The starting design was an antibody Fv set against a bacterial DUF2185 domain-containing protein, of which this sequence may be just one domain.

The target: MKIQVGYIIASHDVIKSGKSIGYLYREEPDSKEDSGWRVFSGLENKEYVENANNFSMYNASTIVEIDPLIATVLETPYPASFERDEESGCFVRIKE

The starting design: VH: QVQLVQSGAEVKKPGASVKVSCKASGYTFTKREINWVRQAPGQGLEWMGLINPLDGKTNYAQKLQGRVTMTTDTSTSTAYMELRSLRSDDTAVYYCARWDYVYGLLYWGQGTLVTVSS VL: DIQMTQSPSSLSASVGDRVTITCKASQNINKKVGWYQQKPGKAPKRLIYSARRRLSGVPSRFSGSGSGTEFTLTISNLQPEDFATYYCQQDKSVPVTFGQGTKLEIK

Here is the predicted structure of the unmutated complex.
């Protein structure tokens, strides 16, 4: 099945610096075109995250090409958050 | 599950120092910043600063600059906050709290009462 | 630094009432606001993130709203357990700052 979730906001640490995706969360979308997904390497500190210039919008297919394992979680309804388990390499849901 | 457990209450004299510990469990300690927040009796919440356990980088509230030191010990997953040159108005409950990307300061320690009296 | 000005500082209400607490930021913080409940002797409990989103387990009678510089927490159909102190907090930047708090007391 094709994944149709809207655009994903991703840190440049993932997209431009090539680091693995280590953390992602889904919040309520701001529009129909917004998936609500926000994607991180997991190495970004609060100062990095505070600067909107460190992030851009991407097609979900672009993000899946970088890391196919995110496809397993992209249809999860918001709110949701996931962290990559270093041992298994899989995304594990964080319980709030 | 994420848990932050702090050291016990302390009584100090003016001019002394205090070091409060915050032991973290349920997550990879180096992946999230630890914040420290205090609350004087009957007063509001005051952010003191934060530390990134990955690289030891800190950011302190300007009011406390020069009196506070935040450190971590990654081998024990423990954060520490040391406040020096204590004054009576440093009497407060001191909390550690973990920052989370989406949820902010969601996970809090139980608090440590520090009483500064002569 | 971003200042958070919270009003009122205290508020008396009865069980069943609807109350509103307001927080104003000194500059635009988009939706980077949290709301906390604190009961005596306890750590603050986060209720709301991103201005209007409830954390898991928070009753629907708690409602956050706002964007930019003005934010509200509304508590409908007040219950006895809701009498506590409430804080807003900006998440936009360090230093992290809190409103001075609103003590909600039973009338």
């Amino acid at each position: 099945m094709k994944i149709q979730v809207g655009y994903i906001i991703a840190s440049h640490d993932v997209i431009k610096s090539g680091k693995s995706i280590g953390y992602l969360y889904r919040e309520e979308p701001d529009s129909k075109e917004d998936s609500g997904w926000r994607v991180f390497s997991g190495l970004e500190n609060k100062e990095y995250v505070e600067n909107a210039n460190n992030f851009s919008m991407y097609n979900a297919s672009t993000i899946v090409e970088i890391d196919p394992l995110i496809a397993t979680v992209l249809e999860t309804p918001y709110p949701a958050s996931f962290e990559r388990d270093e041992e298994s390499g899989c995304f594990v849901r964080i319980k709030e | 599950q994420v848990q932050l457990v702090q050291s016990g209450a302390e009584v100090k004299k003016p001019g002394a120092s205090v070091k409060v510990s915050c032991k973290a469990s349920g997550y990879t300690f180096t992946k999230r910043e630890i914040n420290w927040v205090r609350q004087a009796p009957g007063q509001g919440l005051e952010w003191m600063g934060l530390i990134n356990p990955l690289d030891g980088k800190t950011n302190y509230a300007q009011k406390l600059q020069g009196r506070v030191t935040m450190t971590t010990d990654t081998s024990t997953s423990t954060a520490y906050m040391e406040l020096r040159s204590l004054r009576s108005d440093d009497t407060a409950v001191y909390y550690c709290a973990r920052w989370d990307y989406v949820y902010g300061l969601l996970y809090w320690g139980q608090g440590t009462l520090v009483t500064v009296s002569s | 630094d971003i200042q958070m000005t919270q009003s009122p500082s205290s508020l008396s209400a009865s069980v069943g009432d609807r109350v509103t607490i307001t927080c104003k930021a000194s500059q635009n913080i988009n939706k980077k606001v949290g709301w906390y409940q604190q009961k005596p002797g306890k750590a603050p409990k986060r209720l709301i993130y991103s201005a209007r989103r409830r954390l898991s387990g928070v009753p629907s009678r708690f409602s956050g709203s706002g964007s930019g510089t003005e934010f509200t927490l509304t508590i409908s159909n007040l219950q006895p357990e809701d009498f506590a102190t409430y804080y807003c907090q900006q998440d936009k930047s360090v230093p992290v700052t809190f409103g001075q708090g609103t003590k909600l007391e039973i009338k």

We'll number residues sequentially along each chain. Every structure and binding effect here was computed, and however plausible, none was measured.

Heavy-chain CDR-H3 lay across the site. Its Trp99 rested on target Lys46 and Val49, its Tyr101 on target Tyr23, Phe40 and Val49, and its Val102 on target Tyr25. Around that loop, heavy-chain Lys31 and Arg32 and light-chain Arg52 paired with target Glu86, Glu83 and Glu28, respectively. A script chose the edits, and each mutant was compared with the baseline, the best design up to that point.

The first mutant carried heavy-chain K31Y, replacing the CDR-H1 lysine that formed a salt bridge with target Glu86. What K31Y did, basically, was reduce predicted binding. The mutant could not be placed reliably on the target, so its contacts were unknown. Tyrosine lacks a positive charge, which plausibly mattered beside an acidic patch.

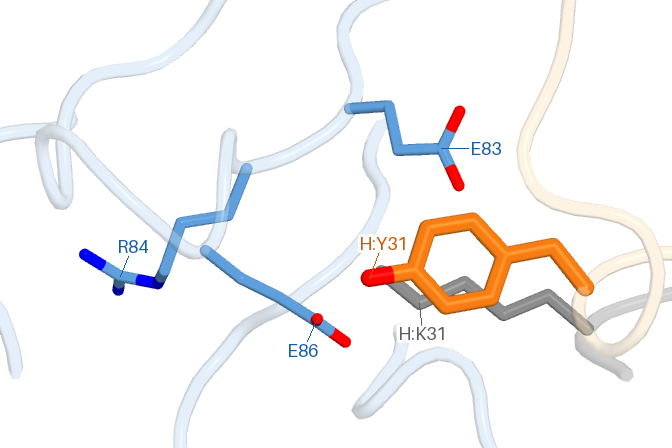
Heavy-chain K31Y is laid onto the baseline's pose near target Glu83, Arg84 and Glu86, with the old side chain gray, the new one orange and the target's residues blue. Dashes in these pictures mark polar contacts in a single prediction; the description keeps to bonds found in a majority of the models.

Next came heavy-chain W99F and D100N. Trp99 sat against target Lys46 and Val49, while Asp100 only grazed target Tyr23. Following these edits, the binder was predicted to bind more weakly, and no dependable pose emerged. A smaller ring may have covered that surface less well, but the edits were not separated.

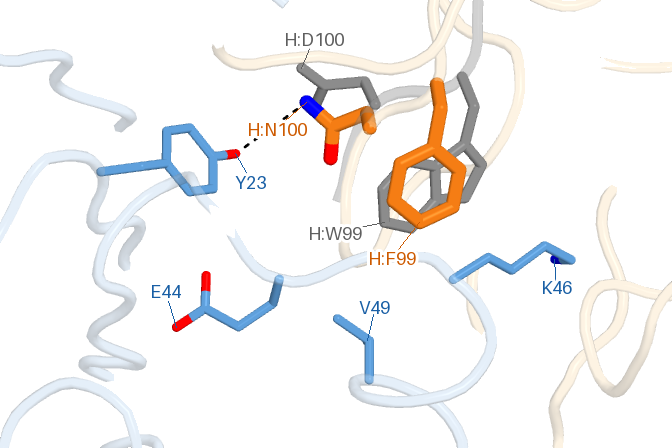
Heavy-chain W99F and D100N are shown with target Tyr23, Glu44, Lys46 and Val49.

Heavy-chain N52L was then paired with light-chain R52N. The CDR-H2 asparagine brushed target Asn45, and the CDR-L2 arginine formed a salt bridge with target Glu28. The pair compromised predicted affinity and left the binding position uncertain. Either the lost charge or a greasy leucine beside a polar residue could have been responsible.

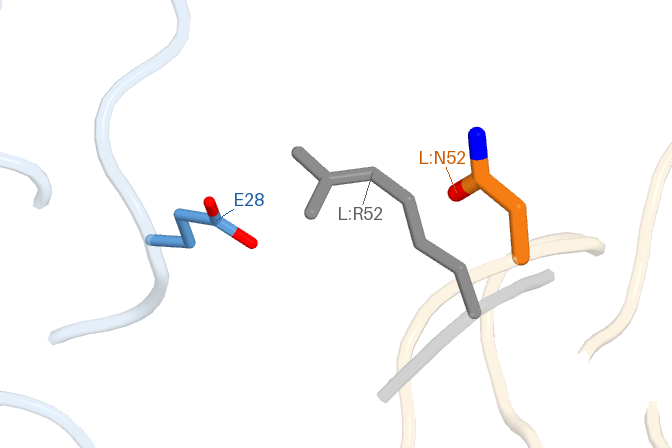
Light-chain R52N is shown with target Glu28.

Now consider heavy-chain Y101A. Besides its contacts with target Tyr23, Phe40 and Val49, this tyrosine hydrogen-bonded to target Glu44 and the backbone of target Gly42. What Y101A did was reduce modelled binding. There was no trustworthy pose to inspect, but alanine's methyl group presumably could replace neither the ring's packing nor its hydrogen bonding.

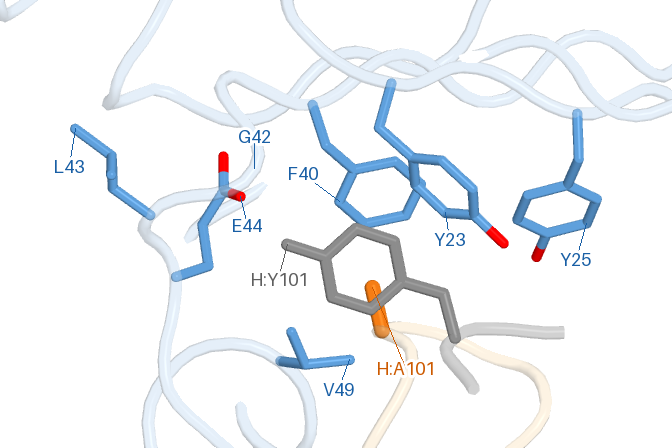
Heavy-chain Y101A is shown among target Tyr23, Phe40, Gly42, Glu44 and Val49.

Another mutant combined heavy-chain Y101K, at that same tyrosine, with heavy-chain L106M, at a leucine lying against target Glu96. Following these edits, the binder was expected to bind more weakly, and its placement was unresolved. Lysine might seem to suit nearby target Glu44, but a flexible chain is probably a poor substitute for a flat ring. The methionine may also have contributed.

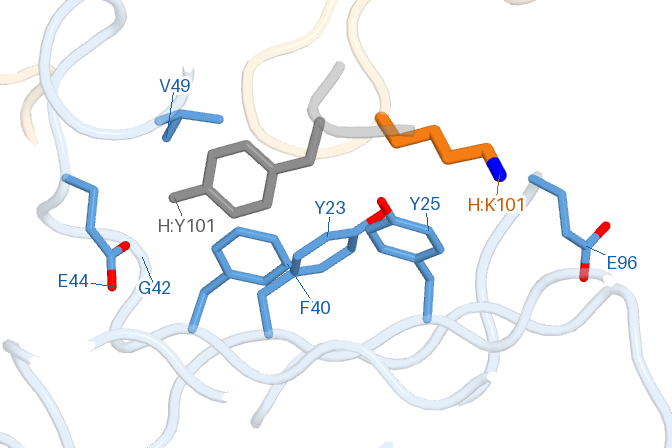
Heavy-chain Y101K is shown among target Tyr23, Phe40, Glu44, Val49 and Glu96.

Heavy-chain D100N then appeared with heavy-chain Y103F. Asp100 had only its glancing contact with target Tyr23, and Tyr103 leaned on target Glu96. These edits greatly boosted predicted affinity, and the mutant became the baseline.

Heavy-chain Asn100 now hydrogen-bonded to target Glu96, while heavy-chain Phe103 lay against both that residue and target Tyr25. Heavy-chain Arg32 gained a salt bridge to target Glu96, and heavy-chain Lys31 left target Glu86 and reached the backbone of target Arg84. Light-chain Arg52 lost its salt bridge, and heavy-chain Tyr101 traded its hydrogen bond to target Glu44 for packing. Swapping an acid for an amide may have eased repulsion, and dropping a hydroxyl may have helped the ring settle, though neither edit was tested alone. The result also cast suspicion on W99F in the earlier pair.

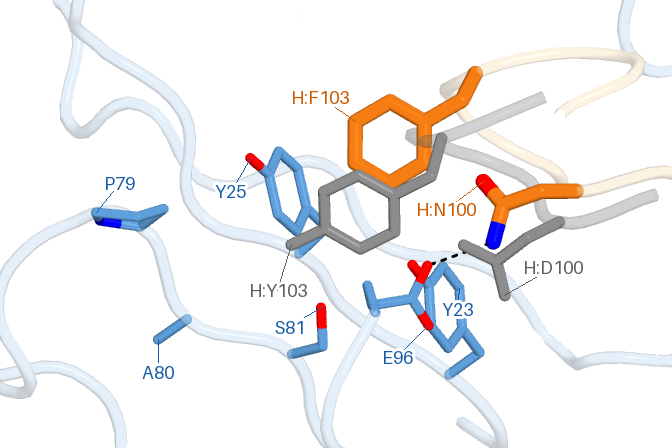
Heavy-chain Y103F and D100N are shown with target Tyr23, Tyr25 and Glu96.

On that baseline came heavy-chain K31G and F103N. Lys31 was now paired with target Glu83 as well as bonding to the backbone of target Arg84, and Phe103 covered target Tyr25 and Glu96. What these edits did was reduce predicted binding. Gly31 just skimmed target Gly42 and Glu44, and Asn103 hardly reached the ring's former partners. New contacts elsewhere in CDR-H3 apparently could not repay the combined loss of a charge and an aromatic surface.

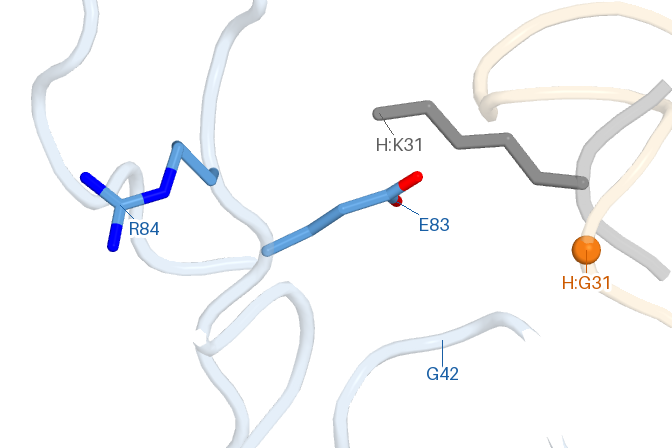
Heavy-chain K31G is shown with target Gly42, Glu83 and Arg84.

Over in CDR-L3, light-chain V96F enlarged a valine that lightly touched target Lys46. Following V96F, the binder was predicted to bind far more weakly. With no credible pose, there were no contacts to explain why.

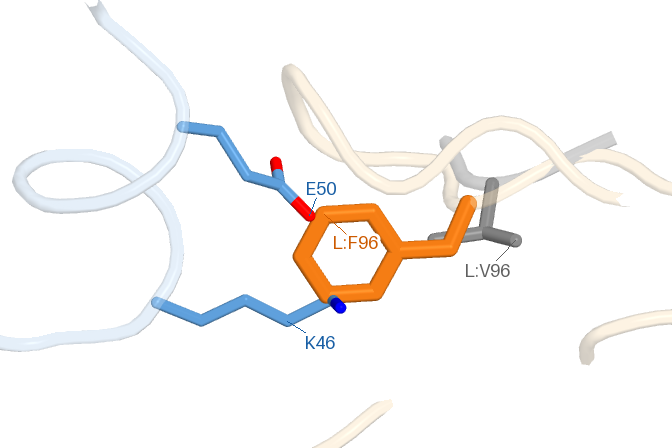
Light-chain V96F is laid onto the baseline's pose beside target Lys46 and Glu50.

Heavy-chain Y101R returned to the tyrosine nestled among target Tyr23, Phe40, Gly42, Glu44 and Val49. The edit severely compromised predicted affinity, and the mutant found no convincing position. Arginine offers a flat tip and hydrogen-bond donors, but its charge and shape probably suited this partly hydrophobic pocket poorly.

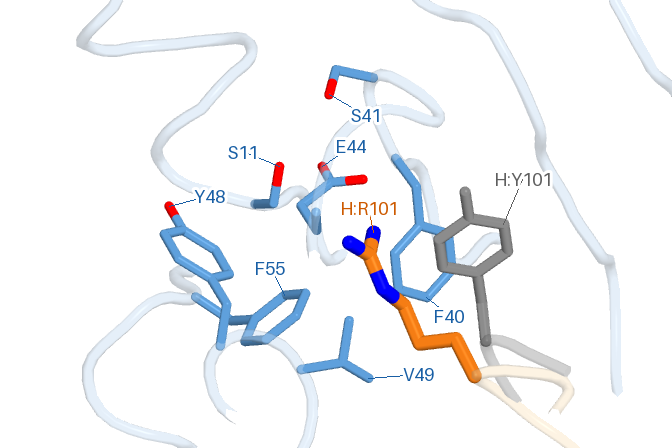
Heavy-chain Y101R is laid onto the baseline's pose near target Phe40, Glu44, Tyr48 and Val49.

Next door, heavy-chain V102Q replaced a valine resting on target Tyr25 and Phe40. What V102Q did, basically, was boost predicted binding, so it joined the baseline. The glutamine kept only the contact with target Tyr25, and light-chain Lys32 gained a salt bridge to target Glu50. Meanwhile, heavy-chain Tyr101 and Phe103 lost some packing, and light-chain Tyr49 lost a hydrogen bond to target Glu27. A polar side chain may suit this edge of the aromatic patch, but the mixed contact changes did not clearly explain the gain.

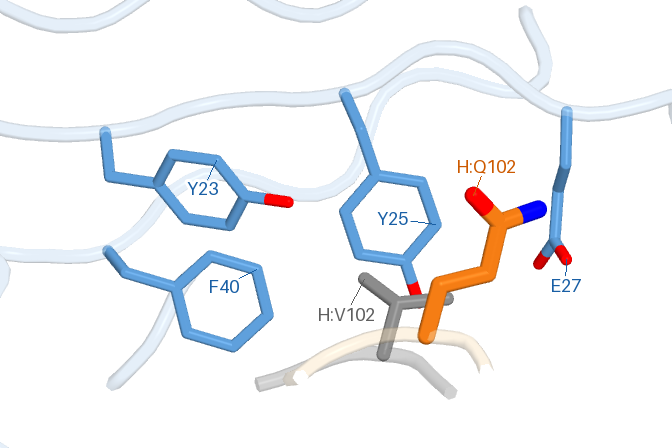
Heavy-chain V102Q is shown with target Tyr23, Tyr25, Glu27 and Phe40.

Light-chain V96F was then tried on this baseline, where the valine sat against target Lys46. Following the edit, the binder was predicted to bind about as strongly as before, and the baseline stayed unchanged. Phenylalanine simply made the same contact. So an edit's effect could depend on its background, although the contacts did not reveal why the two attempts differed.

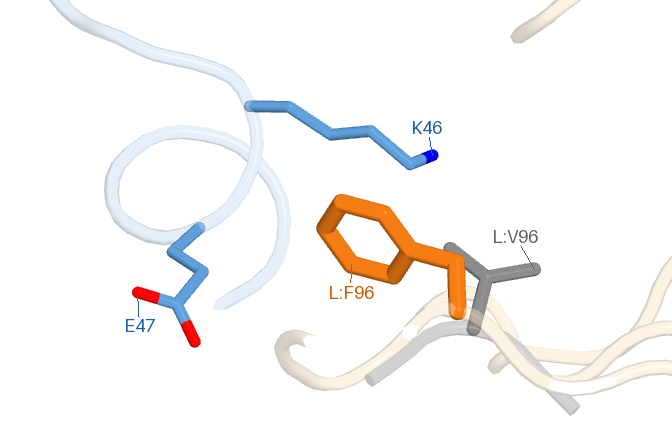
Light-chain V96F is shown with target Lys46 and Glu47.

The next mutant combined heavy-chain L54I with light-chain D91R. Leu54 grazed target Leu43. Asp91 hydrogen-bonded through its backbone to target Lys46, with its charge close to the like charge of target Glu50. The pair sharply compromised predicted affinity. Ile54 still only grazed its neighbor, while Arg91 formed a salt bridge with target Glu50 but lost the backbone bond. Perhaps a positive charge was unwelcome so near target Lys46, though the isoleucine could not be cleared. An attractive new salt bridge was not enough.

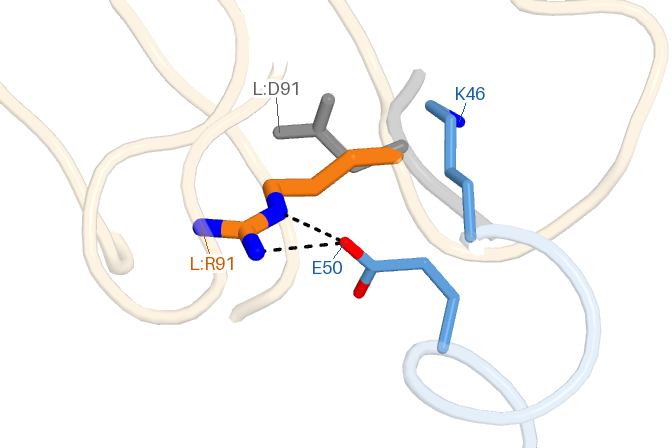
Light-chain D91R is shown with target Lys46 and Glu50.

Heavy-chain T30R and G104E changed residues in CDR-H1 and CDR-H3 that had no consistent contact with the target. What these edits did was boost predicted binding, and both entered the baseline. Arg30 formed a salt bridge with target Glu86, and Glu104 formed one with target Lys46. Heavy-chain Lys31 also rejoined target Glu86, heavy-chain Leu54 settled onto target Leu43, and heavy-chain Tyr101 regained its hydrogen bond to target Glu44. The light-chain Lys32 salt bridge and the bond to target Arg84 were lost. Adding complementary charges at unused positions likely helped, though we cannot divide the credit.

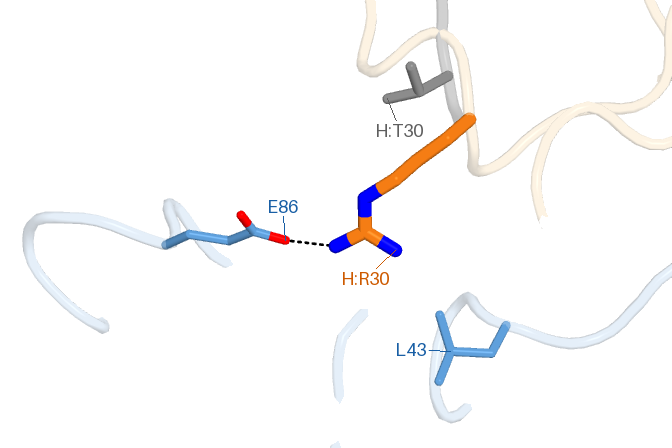
Heavy-chain T30R is shown with target Leu43 and Glu86.

Then came heavy-chain R32N and L106M. Arg32 was paired with target Glu83, and Leu106 now scarcely reached target Glu96. Following these edits, the binder was expected to bind much more weakly. Neither new residue kept a lasting contact, and heavy-chain Lys31 lost target Glu86, although heavy-chain Thr28 picked up target Glu83 and heavy-chain Arg98 picked up target Glu96. Removing a positive charge from the acidic patch seemed the likelier cause, but L106M was never tested alone.

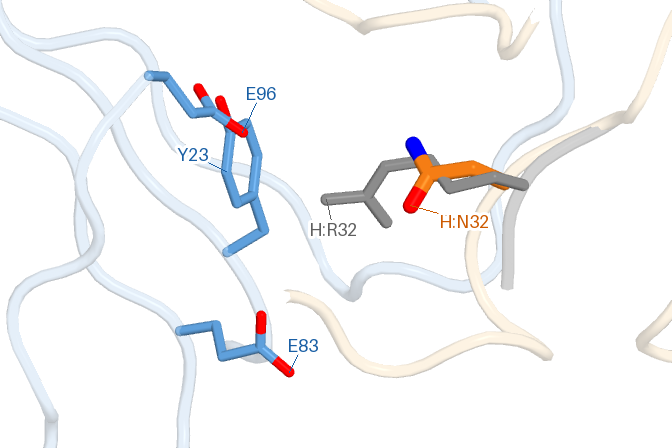
Heavy-chain R32N is shown with target Tyr23, Glu83 and Glu96.

Heavy-chain Y101L was combined with light-chain R53N. The tyrosine filled its pocket and hydrogen-bonded to target Gly42 and Glu44, while the arginine formed salt bridges with target Glu27 and Asp30. These edits badly compromised predicted affinity. The pose shifted, Leu101 retained only target Tyr23, and Asn53 made no stable contact. Heavy-chain Arg30 lost its salt bridge too. Despite new hydrogen bonds elsewhere, disturbing both the pocket and a charged rim probably cost too much.

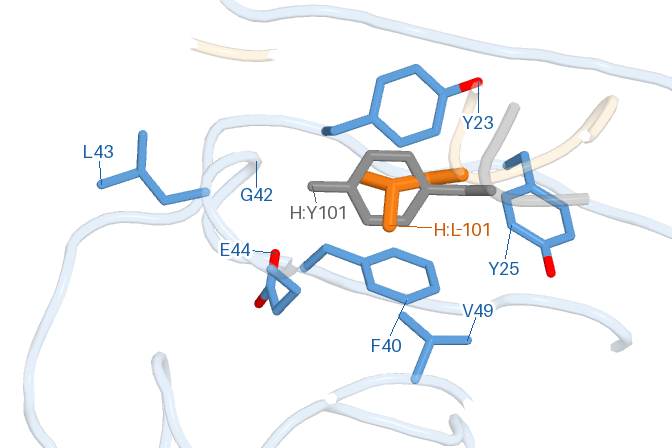
Heavy-chain Y101L is shown among target Tyr23, Phe40, Gly42, Glu44 and Val49.

Heavy-chain E33T came with light-chain V94E. Glu33 lay against target Asn45 and hydrogen-bonded to it and to the backbone of target Lys46, while Val94 rested on that lysine. What this pair did was greatly reduce modelled binding. Thr33 fell out of regular contact, and Glu94 only brushed target Lys46, forming no salt bridge. Heavy-chain Glu104 also ended up near the like charge of target Glu50. Threonine was probably too short and glutamate a poor replacement for nonpolar packing, though their effects were not separated.

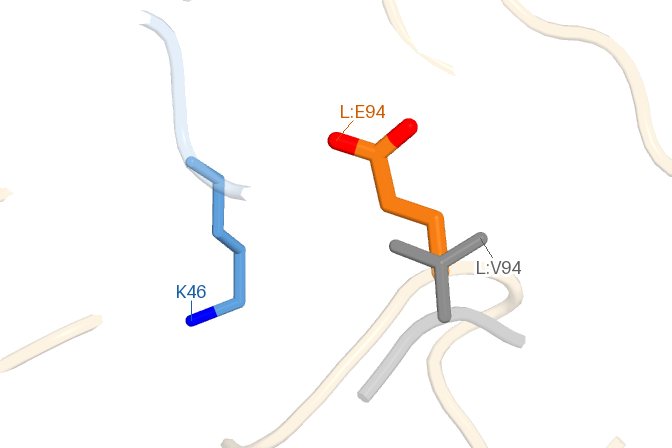
Light-chain V94E is shown with target Lys46.

Heavy-chain Y101W put a larger ring in place of the tyrosine that packed into the pocket and bonded to target Gly42 and Glu44. Following Y101W, the binder was predicted to bind far more weakly. Tryptophan still met target Tyr23, Phe40 and Gly42 and bonded to the backbone of target Glu44, but it lost target Val49 and the other hydrogen bonds. Heavy-chain Glu33 and Leu54 also lost contacts, and gains elsewhere did not compensate. Taken with the other substitutions here, this suggested that the pocket needed tyrosine's particular shape and hydroxyl.

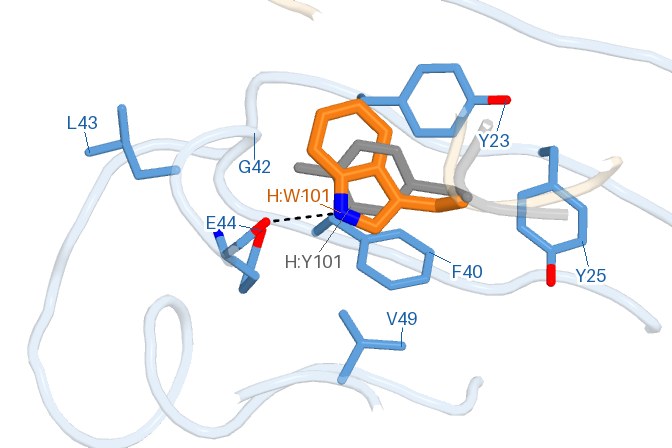
Heavy-chain Y101W is shown among target Tyr23, Phe40, Gly42, Glu44 and Val49.

The best design overall carried heavy-chain T30R, D100N, V102Q, Y103F and G104E, with the light chain unchanged. It was predicted to bind far better than the start, through a confidently modelled interface.

Its sequence: VH: QVQLVQSGAEVKKPGASVKVSCKASGYTFRKREINWVRQAPGQGLEWMGLINPLDGKTNYAQKLQGRVTMTTDTSTSTAYMELRSLRSDDTAVYYCARWNYQFELLYWGQGTLVTVSS VL: DIQMTQSPSSLSASVGDRVTITCKASQNINKKVGWYQQKPGKAPKRLIYSARRRLSGVPSRFSGSGSGTEFTLTISNLQPEDFATYYCQQDKSVPVTFGQGTKLEIK

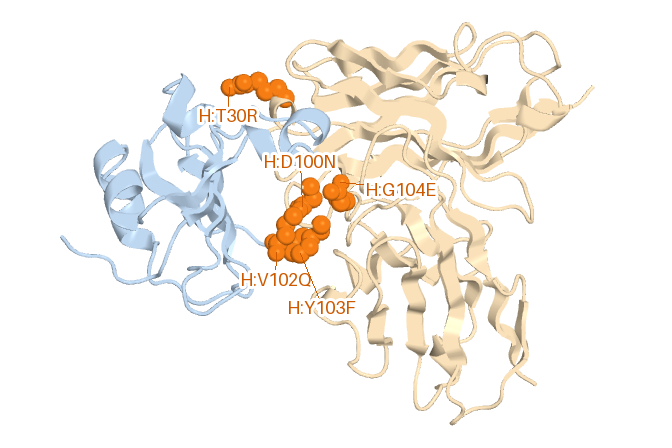
The whole final complex is shown with the target pale blue, the binder pale orange and the side chains that differ from the start as orange spheres.

So what did this target want? The predictions favored tyrosine at heavy-chain 101, packed among target Tyr23, Phe40 and Val49 and hydrogen-bonded to target Gly42 and Glu44. Around it, they favored heavy-chain Trp99, Gln102 on target Tyr25, and the heavy-chain pair Asn100 and Phe103 near target Glu96. Toward the acidic rim they favored positive side chains, with heavy-chain 30 to 32 facing target Glu83 and Glu86, and light-chain 53 facing target Glu27 and Asp30. Around target Asn45 and Lys46, they favored glutamates at heavy-chain 33 and 104, along with light-chain Asp91 and Val94. Many of these preferences rested on paired edits and remain tentative.

The predictions argued against replacing the central tyrosine, stripping positive charge from CDR-H1, or trading an established hydrogen bond or packing contact for a charge that merely looks complementary.